The target was the DUF982 domain-containing protein from Ensifer, possibly a single domain of it.

Target sequence: MVESWNKCVIISLPELDGAQIVWTPNKATVLLGENWPAASGVAYFDAVDKCSDAMVGTYPWEQVRVAFIAAIAEAKVTRLR

Starting nanobody, numbered sequentially along the chain: EVQLVESGGGLVQPGGSLRLSCAASGSIEDIDLPAWYRQAPGKGRELVAGINKEGTTPYADSVKGRFTISRDNAKNTLYLQMNSLRPEDTAVYYCAFMEFVAPLAGFLNYWGQGTLVTVSS

Folding the sequences together gives this model.
């Protein structure tokens, strides 16, 4: 069982039907890797770096959530919560 | 297995220039997300410059207009041209390549050993 964030992040991505409810760095990693806009910037690179460290247990999961939200704002991905 | 070797670091006076190189060994034909990161003493690692999947080049605000990232595919080499250097640019600089492999595996990250850049009178 993978631990989760204290609060989820909910987003809508153009290539995916329905809201994406993100509770973990694992789910964030998949969205960043498979479904993220190609014109990504500094916050995207930061989120990828931090997600990678969290997946191997070397970075705090709540801080990954912060980086993921920054990447969402940078890419102008629709945030529902 | 890919290994990355940075070179071009050193001691330089404020206002000077350096060109960092990152030579890759092994197969990197499909490497996504080339980037330079840096880490100053007592600080966290920060992105300096990257090349995204569209081929555009985001830069940290602190280096915009002074640094240029570039890639030579024929030489399998990533570069960072650093102009108008300042003491606050002093750090160990790392090249990195990041590739999304699969949902369970996530990103496969390749890191160099780092090259020290010191900007001081």
């Amino acid at each position: 069982m993978v631990e989760s964030w204290n609060k989820c992040v909910i987003i809508s991505l153009p290539e995916l039907d329905g809201a994406q409810i993100v509770w973990t760095p694992n789910k964030a990693t998949v969205l960043l890797g498979e479904n993220w806009p190609a014109a990504s910037g500094v916050a995207y690179f930061d989120a990828v770096d931090k997600c990678s460290d969290a997946m191997v247990g070397t970075y705090p999961w709540e801080q990954v959530r912060v980086a993921f939200i920054a990447a969402i704002a940078e890419a102008k991905v629709t945030r529902l919560r | 297995e890919v290994q990355l070797v940075e070179s071009g670091g050193g001691l330089v006076q404020p206002g000077g220039s350096l060109r960092l190189s990152c030579a890759a060994s092994g197969s990197i034909e499909d490497i996504d997300l080339p980037a330079w990161y840096r880490q100053a003493p007592g600080k966290g690692r920060e992105l300096v410059a990257g090349i995204n999947k569209e081929g555009t080049t985001p830069y940290a605000d602190s280096v915009k207009g002074r640094f240029t990232i570039s890639r030579d595919n024929a030489k399998n080499t990533l570069y960072l041209q650093m102009n108008s250097l300042r003491p606050e640019d002093t750090a160990v600089y790392y090249c990195a390549f990041m590739e999304f492999v699969a949902p369970l595996a996530g990103f496969l990250n390749y890191w160099g050993q780092g090259t020290l850049v010191t900007v001081s009178s």

All structures and binding outcomes came from prediction, and none was measured.

## Design 1

The CDR2 mutation E54→W was predicted to weaken binding. Glutamate had rested against target loop residues A38 and A39, whereas tryptophan reached W36, P37 and A38. Binder P58 gained contact with target V42, but binder Y37 lost its hydrogen bond to the target's F45 backbone. The bulky ring may have shifted the nanobody unfavorably, and the starting sequence remained the running best.

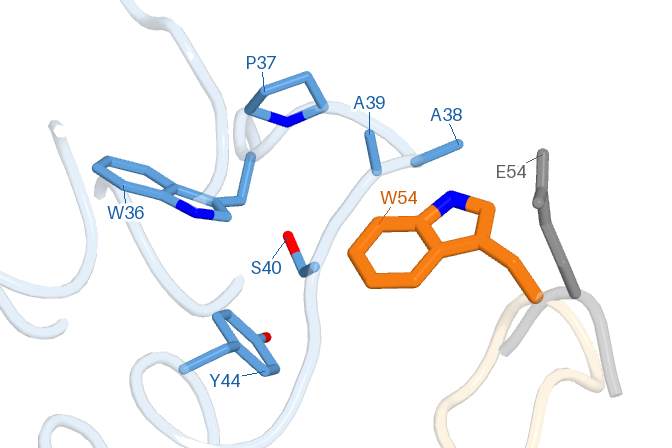
E54→W near target W36, P37, A38 and A39, with the old side chain gray, the new one orange and target residues blue. Dashes in these pictures mark polar contacts in a single prediction; the discussion ignores those that don't recur across predictions.

## Design 2

With G50→I in CDR2, computed binding went down sharply. Glycine had only grazed target F45, and the mutant could not be placed reliably on the target. A branched side chain probably lacked room beside that ring.

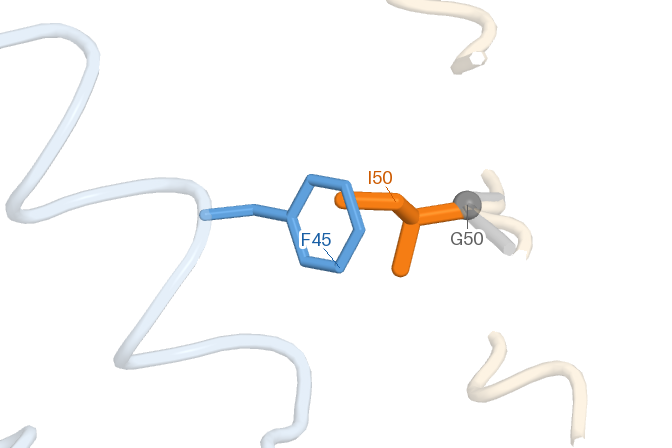
G50→I beside target F45, overlaid on the earlier pose.

## Design 3

The combination of P34→V, P58→S and N109→H was predicted to bind better and became the running best. In CDR1, valine stayed as marginal to target F45 as proline had been. In CDR2, serine kept contact with target G41 but gave up F45. In CDR3, histidine hydrogen-bonded to target D49, where asparagine had bonded to S52.

Binder Y37 also switched its hydrogen bond to D49, while binder R45 lost its salt bridge there. Binder N52 moved its bond from the target's S40 backbone to that of A38, and binder M98 gained contact with F45. The new bonds to the carboxylate may have helped, but no mutation was isolated.

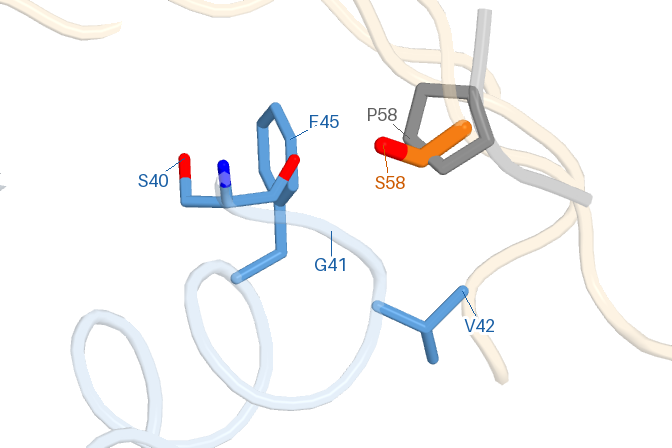
P58→S near target S40, G41, V42 and F45.

## Design 4

The modelled interface deteriorated with L33→I in CDR1. Both side chains lay against target Y44, F45 and V48, so the contacts did not explain the decline. Isoleucine branches closer to the backbone and may have fitted this hydrophobic patch less well.

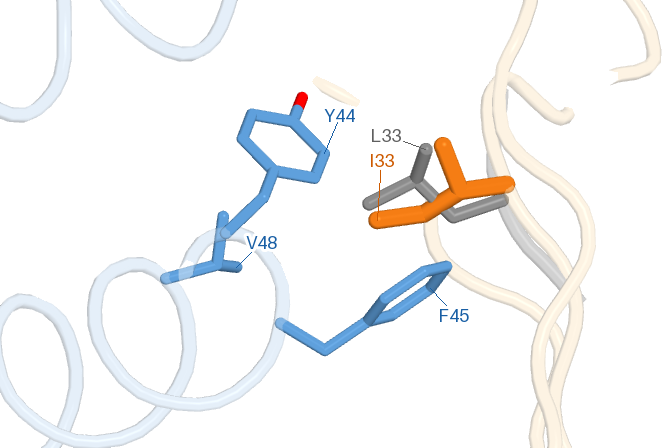
L33→I against target Y44, F45 and V48.

## Design 5

Together, E54→G, S58→P and F100→Y left computed binding about level, and design 3 stayed the running best. Glycine loosened the contact with target A38, while proline added V42 and F45 to G41. In CDR3, tyrosine kept phenylalanine's contacts with target T29, V30, G33 and E34 and added a hydrogen bond to E34. Further bonds linked binder N52 to the target's S40 backbone and the binder's P103 backbone to target N26. These additions brought no net gain, perhaps because other changes offset them.

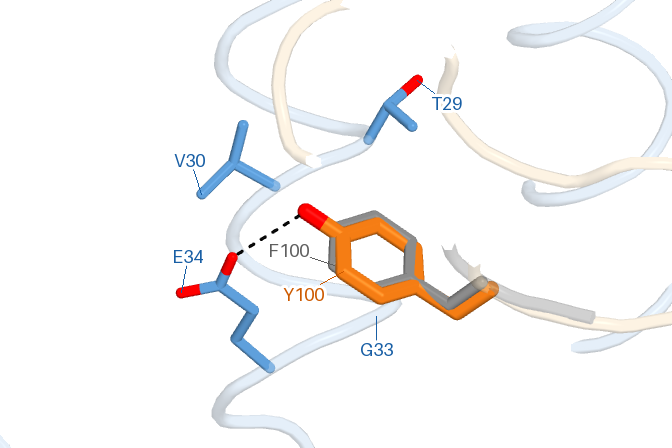
F100→Y beside target T29, V30, G33 and E34.

## Design 6

A design carrying L33→N, S58→L and F107→S was predicted to bind far worse. It yielded no dependable bound structure. Previously, binder L33 had covered target Y44, F45 and V48, S58 had met G41, and F107 in CDR3 had covered T29, L32, G33 and V48. Making two hydrophobic side chains polar was a plausible cause.

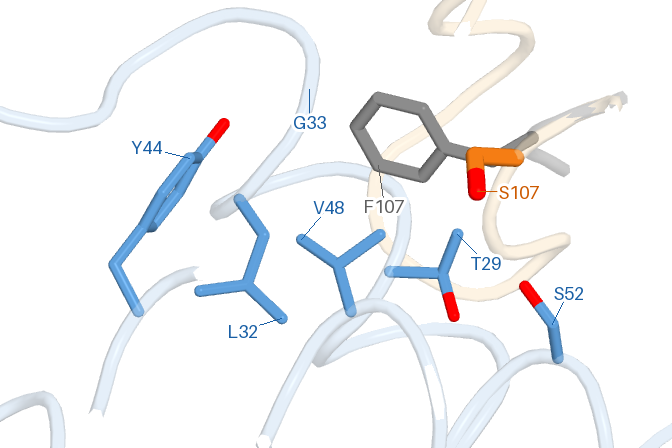
F107→S near target T29, L32, G33 and V48, overlaid on the earlier pose.

## Design 7

The mutations L33→Y, A35→L and I51→F were jointly expected to hurt binding. Tyrosine kept target Y44 and F45 and hydrogen-bonded to Y44, but lost V48, which binder M98 picked up. Position 35 still met F45, and position 51 still only brushed it. Three larger side chains may have crowded this region.

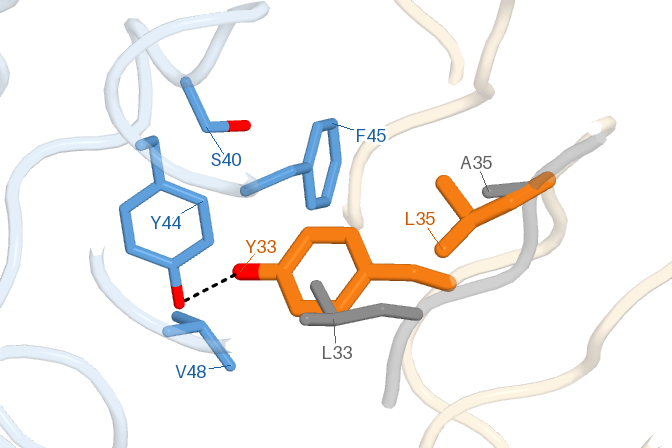
L33→Y and A35→L near target Y44, F45 and V48.

## Design 8

Computed binding went up with G55→D, F100→Y and G106→S, giving a new running best. Position 55 in CDR2 made no persistent target contact before or after. Tyrosine gave up target T29 and V30 but retained G33 and E34, hydrogen-bonding to the latter. In CDR3, serine added a light touch on target M55 to glycine's on T29.

A hydroxyl suits a carboxylate partner, but the same bond had accompanied no gain in design 5. Replacing two glycines might also have steadied the loops, so the credit could not be assigned.

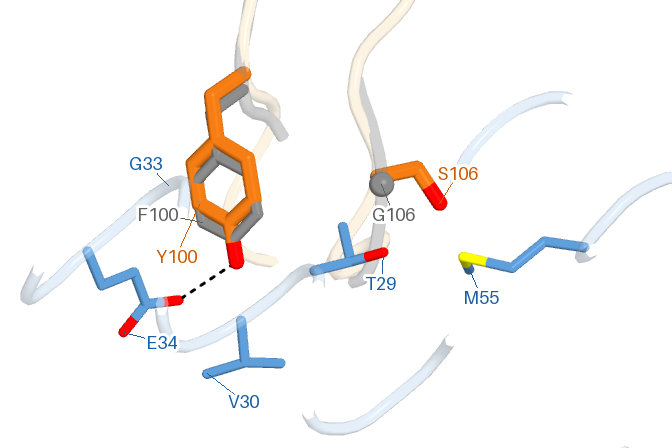
F100→Y and G106→S near target T29, G33, E34 and M55.

## Design 9

S106→T made little difference to predicted binding, and serine was retained. Both residues only skimmed target T29 and M55, suggesting that the extra methyl group found little to engage.

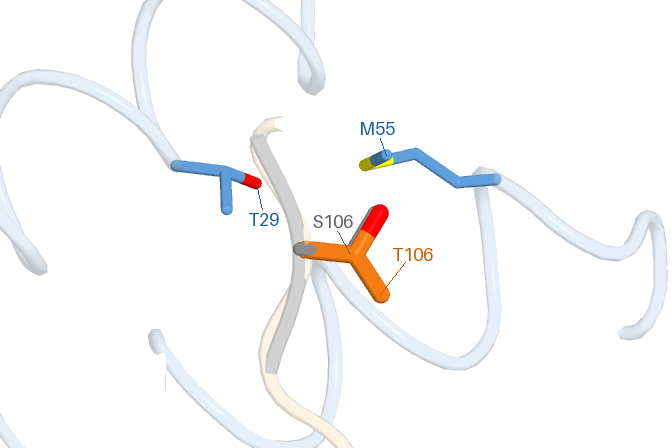
S106→T near target T29 and M55.

## Design 10

With T56→L in CDR2, the modelled interface was essentially as good as before. Leucine leaned on target S40 as threonine had, and binder S58 gained a hydrogen bond to S40. This small polar residue probably offered little to a larger hydrophobe, and design 8 remained the running best.

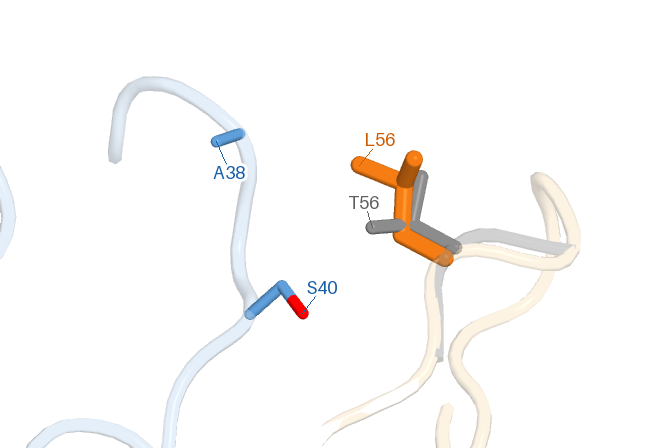
T56→L near target A38 and S40.

## Design 11

Combining I51→A, Y100→L and F107→I was predicted to weaken binding greatly. No credible pose emerged. Binder I51 had been peripheral to target F45, whereas Y100 had bonded to E34 and F107 had covered T29, L32, G33 and V48. Aliphatic side chains may have been poor substitutes for flat rings over target G33, where the helix backbone is exposed.

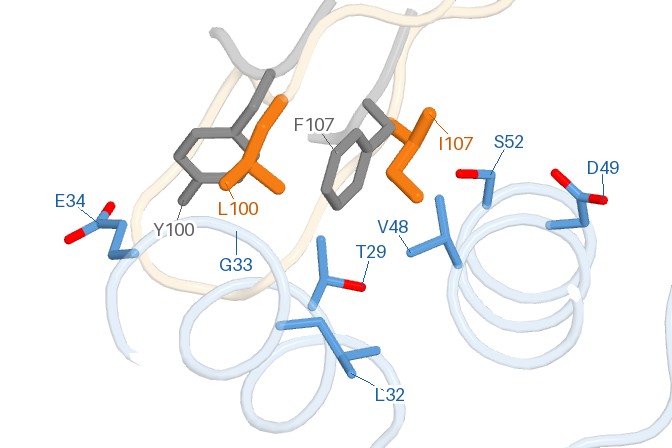
F107→I and Y100→L near target T29, L32, G33, E34 and V48, overlaid on the earlier pose.

## Design 12

The modelled interface deteriorated severely with L33→A, S106→G and F107→I. The nanobody adopted a different pose. Position 33 left target Y44 and F45 for a faint contact with V42, and position 106 lost its touch on T29 and M55. Position 107 abandoned T29, L32, G33 and V48 for F45. Shrinking two hydrophobic anchors probably undermined the original arrangement.

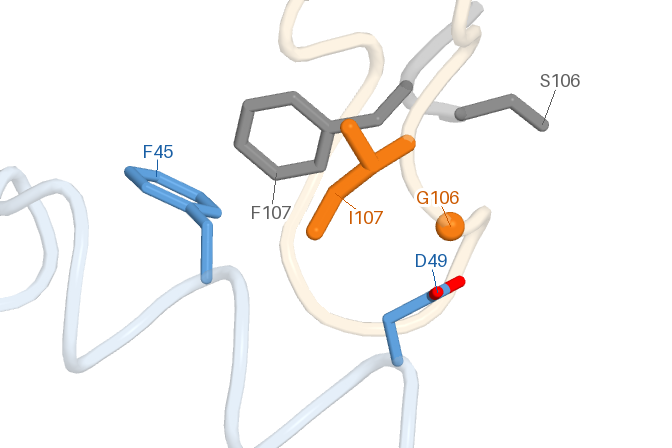
F107→I and S106→G with target F45 and D49, the earlier binder overlaid on the new pose.

## Design 13

M98→I in CDR3 was expected to help binding, and it was carried into the running best. Isoleucine met target F45 as methionine had, and the backbone of binder F107 gained a hydrogen bond to target S52. The stiffer, branched side chain may have positioned CDR3 more favorably while preserving the hydrophobic contact.

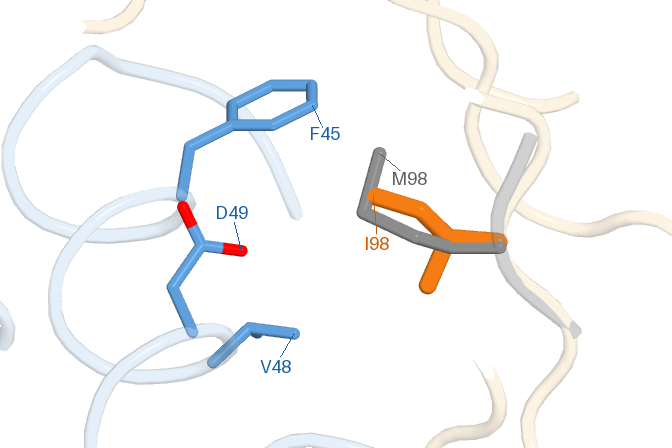
M98→I near target F45, V48 and D49.

## Design 14

Computed binding fell steeply with N52→L, Y100→E and F107→K. The bound arrangement became too uncertain to interpret. Binder N52 had bonded to the target's A38 and A39 backbone, which a leucine side chain cannot do. Glutamate risked repulsion from target E34, tyrosine's former partner, and lysine put a charge where phenylalanine had covered L32 and V48. Any of these could have contributed.

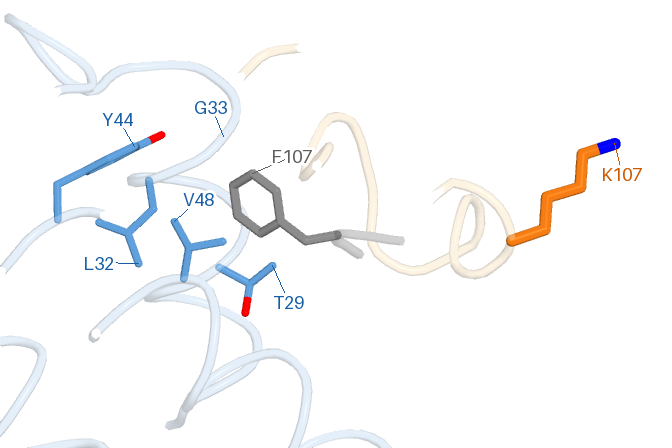
F107→K near target T29, L32, G33 and V48, overlaid on the earlier pose.

## Design 15

The set G50→T, I51→L and I98→G was predicted to bind much worse. Threonine pressed on target V42 and F45, which glycine had at most grazed, while positions 51 and 98 both lost F45. Binder S58 moved its hydrogen bond from the target's G41 backbone to that of V42. Binder Y37 and Y100 lost packing against target D49 and T29, respectively. Adding bulk on one side of F45 while removing it on another may have unseated the interface.

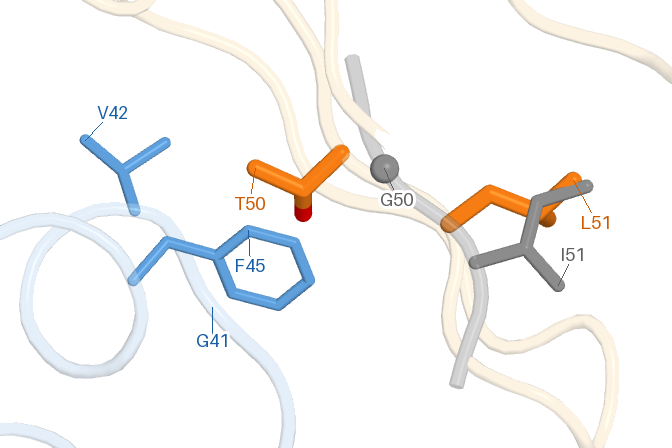
G50→T and I51→L near target G41, V42 and F45.

## Design 16

G50→S, Y100→Q and F107→Y were together expected to hurt binding badly. The mutant had no trustworthy placement on the target. Serine added bulk near target F45, glutamine removed the ring over T29, G33 and E34, and tyrosine brought a hydroxyl toward L32 and V48. The result fitted a need for glycine at binder position 50 without isolating it.

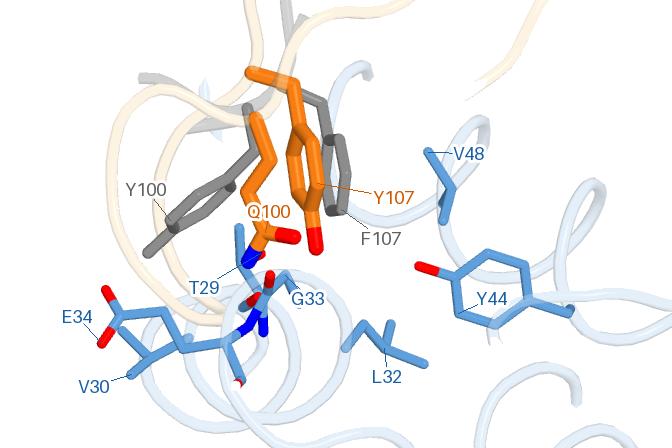
F107→Y and Y100→Q near target T29, L32, G33, E34 and V48, overlaid on the earlier pose.

## Design 17

With N52→L, S58→R and Y100→F, computed binding went down substantially. Leucine traded asparagine's bonds to the target's A38 and A39 backbone for contact with Y44 and F45. Arginine still met target G41 but bonded to the S40 backbone instead, and binder T56 lost S40. Phenylalanine kept target T29, G33 and E34 without the hydrogen bond. Because earlier running bests had carried F100, the CDR2 mutations were the likelier cause.

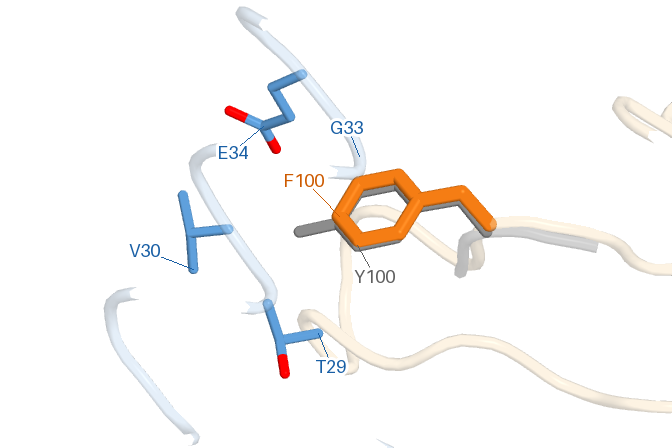
Y100→F beside target T29, V30, G33 and E34.

## Final design and target preferences

Design 13 was the best overall, with a confidently modelled interface and far better predicted binding than the start. It carried P34→V, G55→D, P58→S, M98→I, F100→Y, G106→S and N109→H.

Final sequence: EVQLVESGGGLVQPGGSLRLSCAASGSIEDIDLVAWYRQAPGKGRELVAGINKEDTTSYADSVKGRFTISRDNAKNTLYLQMNSLRPEDTAVYYCAFIEYVAPLASFLHYWGQGTLVTVSS

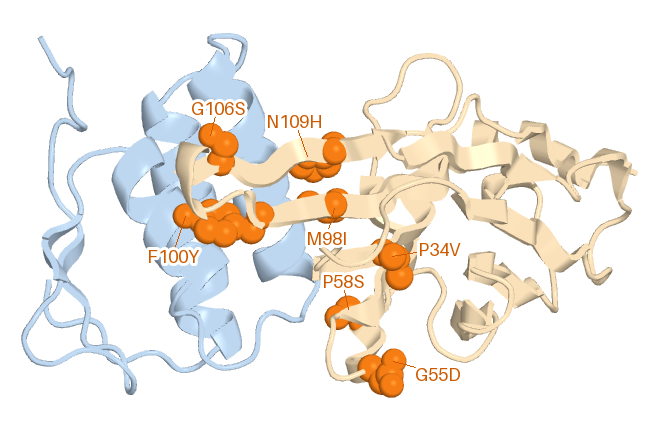
The final complex, with the target pale blue, the binder pale orange and side chains differing from the start as orange spheres.

The predictions favored a close hydrophobic fit around target F45, supplied by binder L33, A35, L47 and I98, with glycine leaving room at position 50. Single mutations supported leucine over isoleucine at 33, isoleucine over methionine at 98, and glycine over isoleucine at 50.

Over the target's T29 to E34 stretch, the models favored aromatic rings: tyrosine or phenylalanine at binder position 100 and phenylalanine at 107. Polar partners completed the interface, with binder Y37 and H109 bonding to target D49, and N52 and S58 to the backbone of the A38 to G41 loop. This evidence came from combined mutations and contacts, so it was less certain. Binder positions 56 and 106 tolerated the single changes tried.

The predictions argued against tryptophan at binder position 54 and any added bulk at 50. More tentatively, they disfavored leucine at 52, a non-aromatic residue at 100 and any replacement of F107.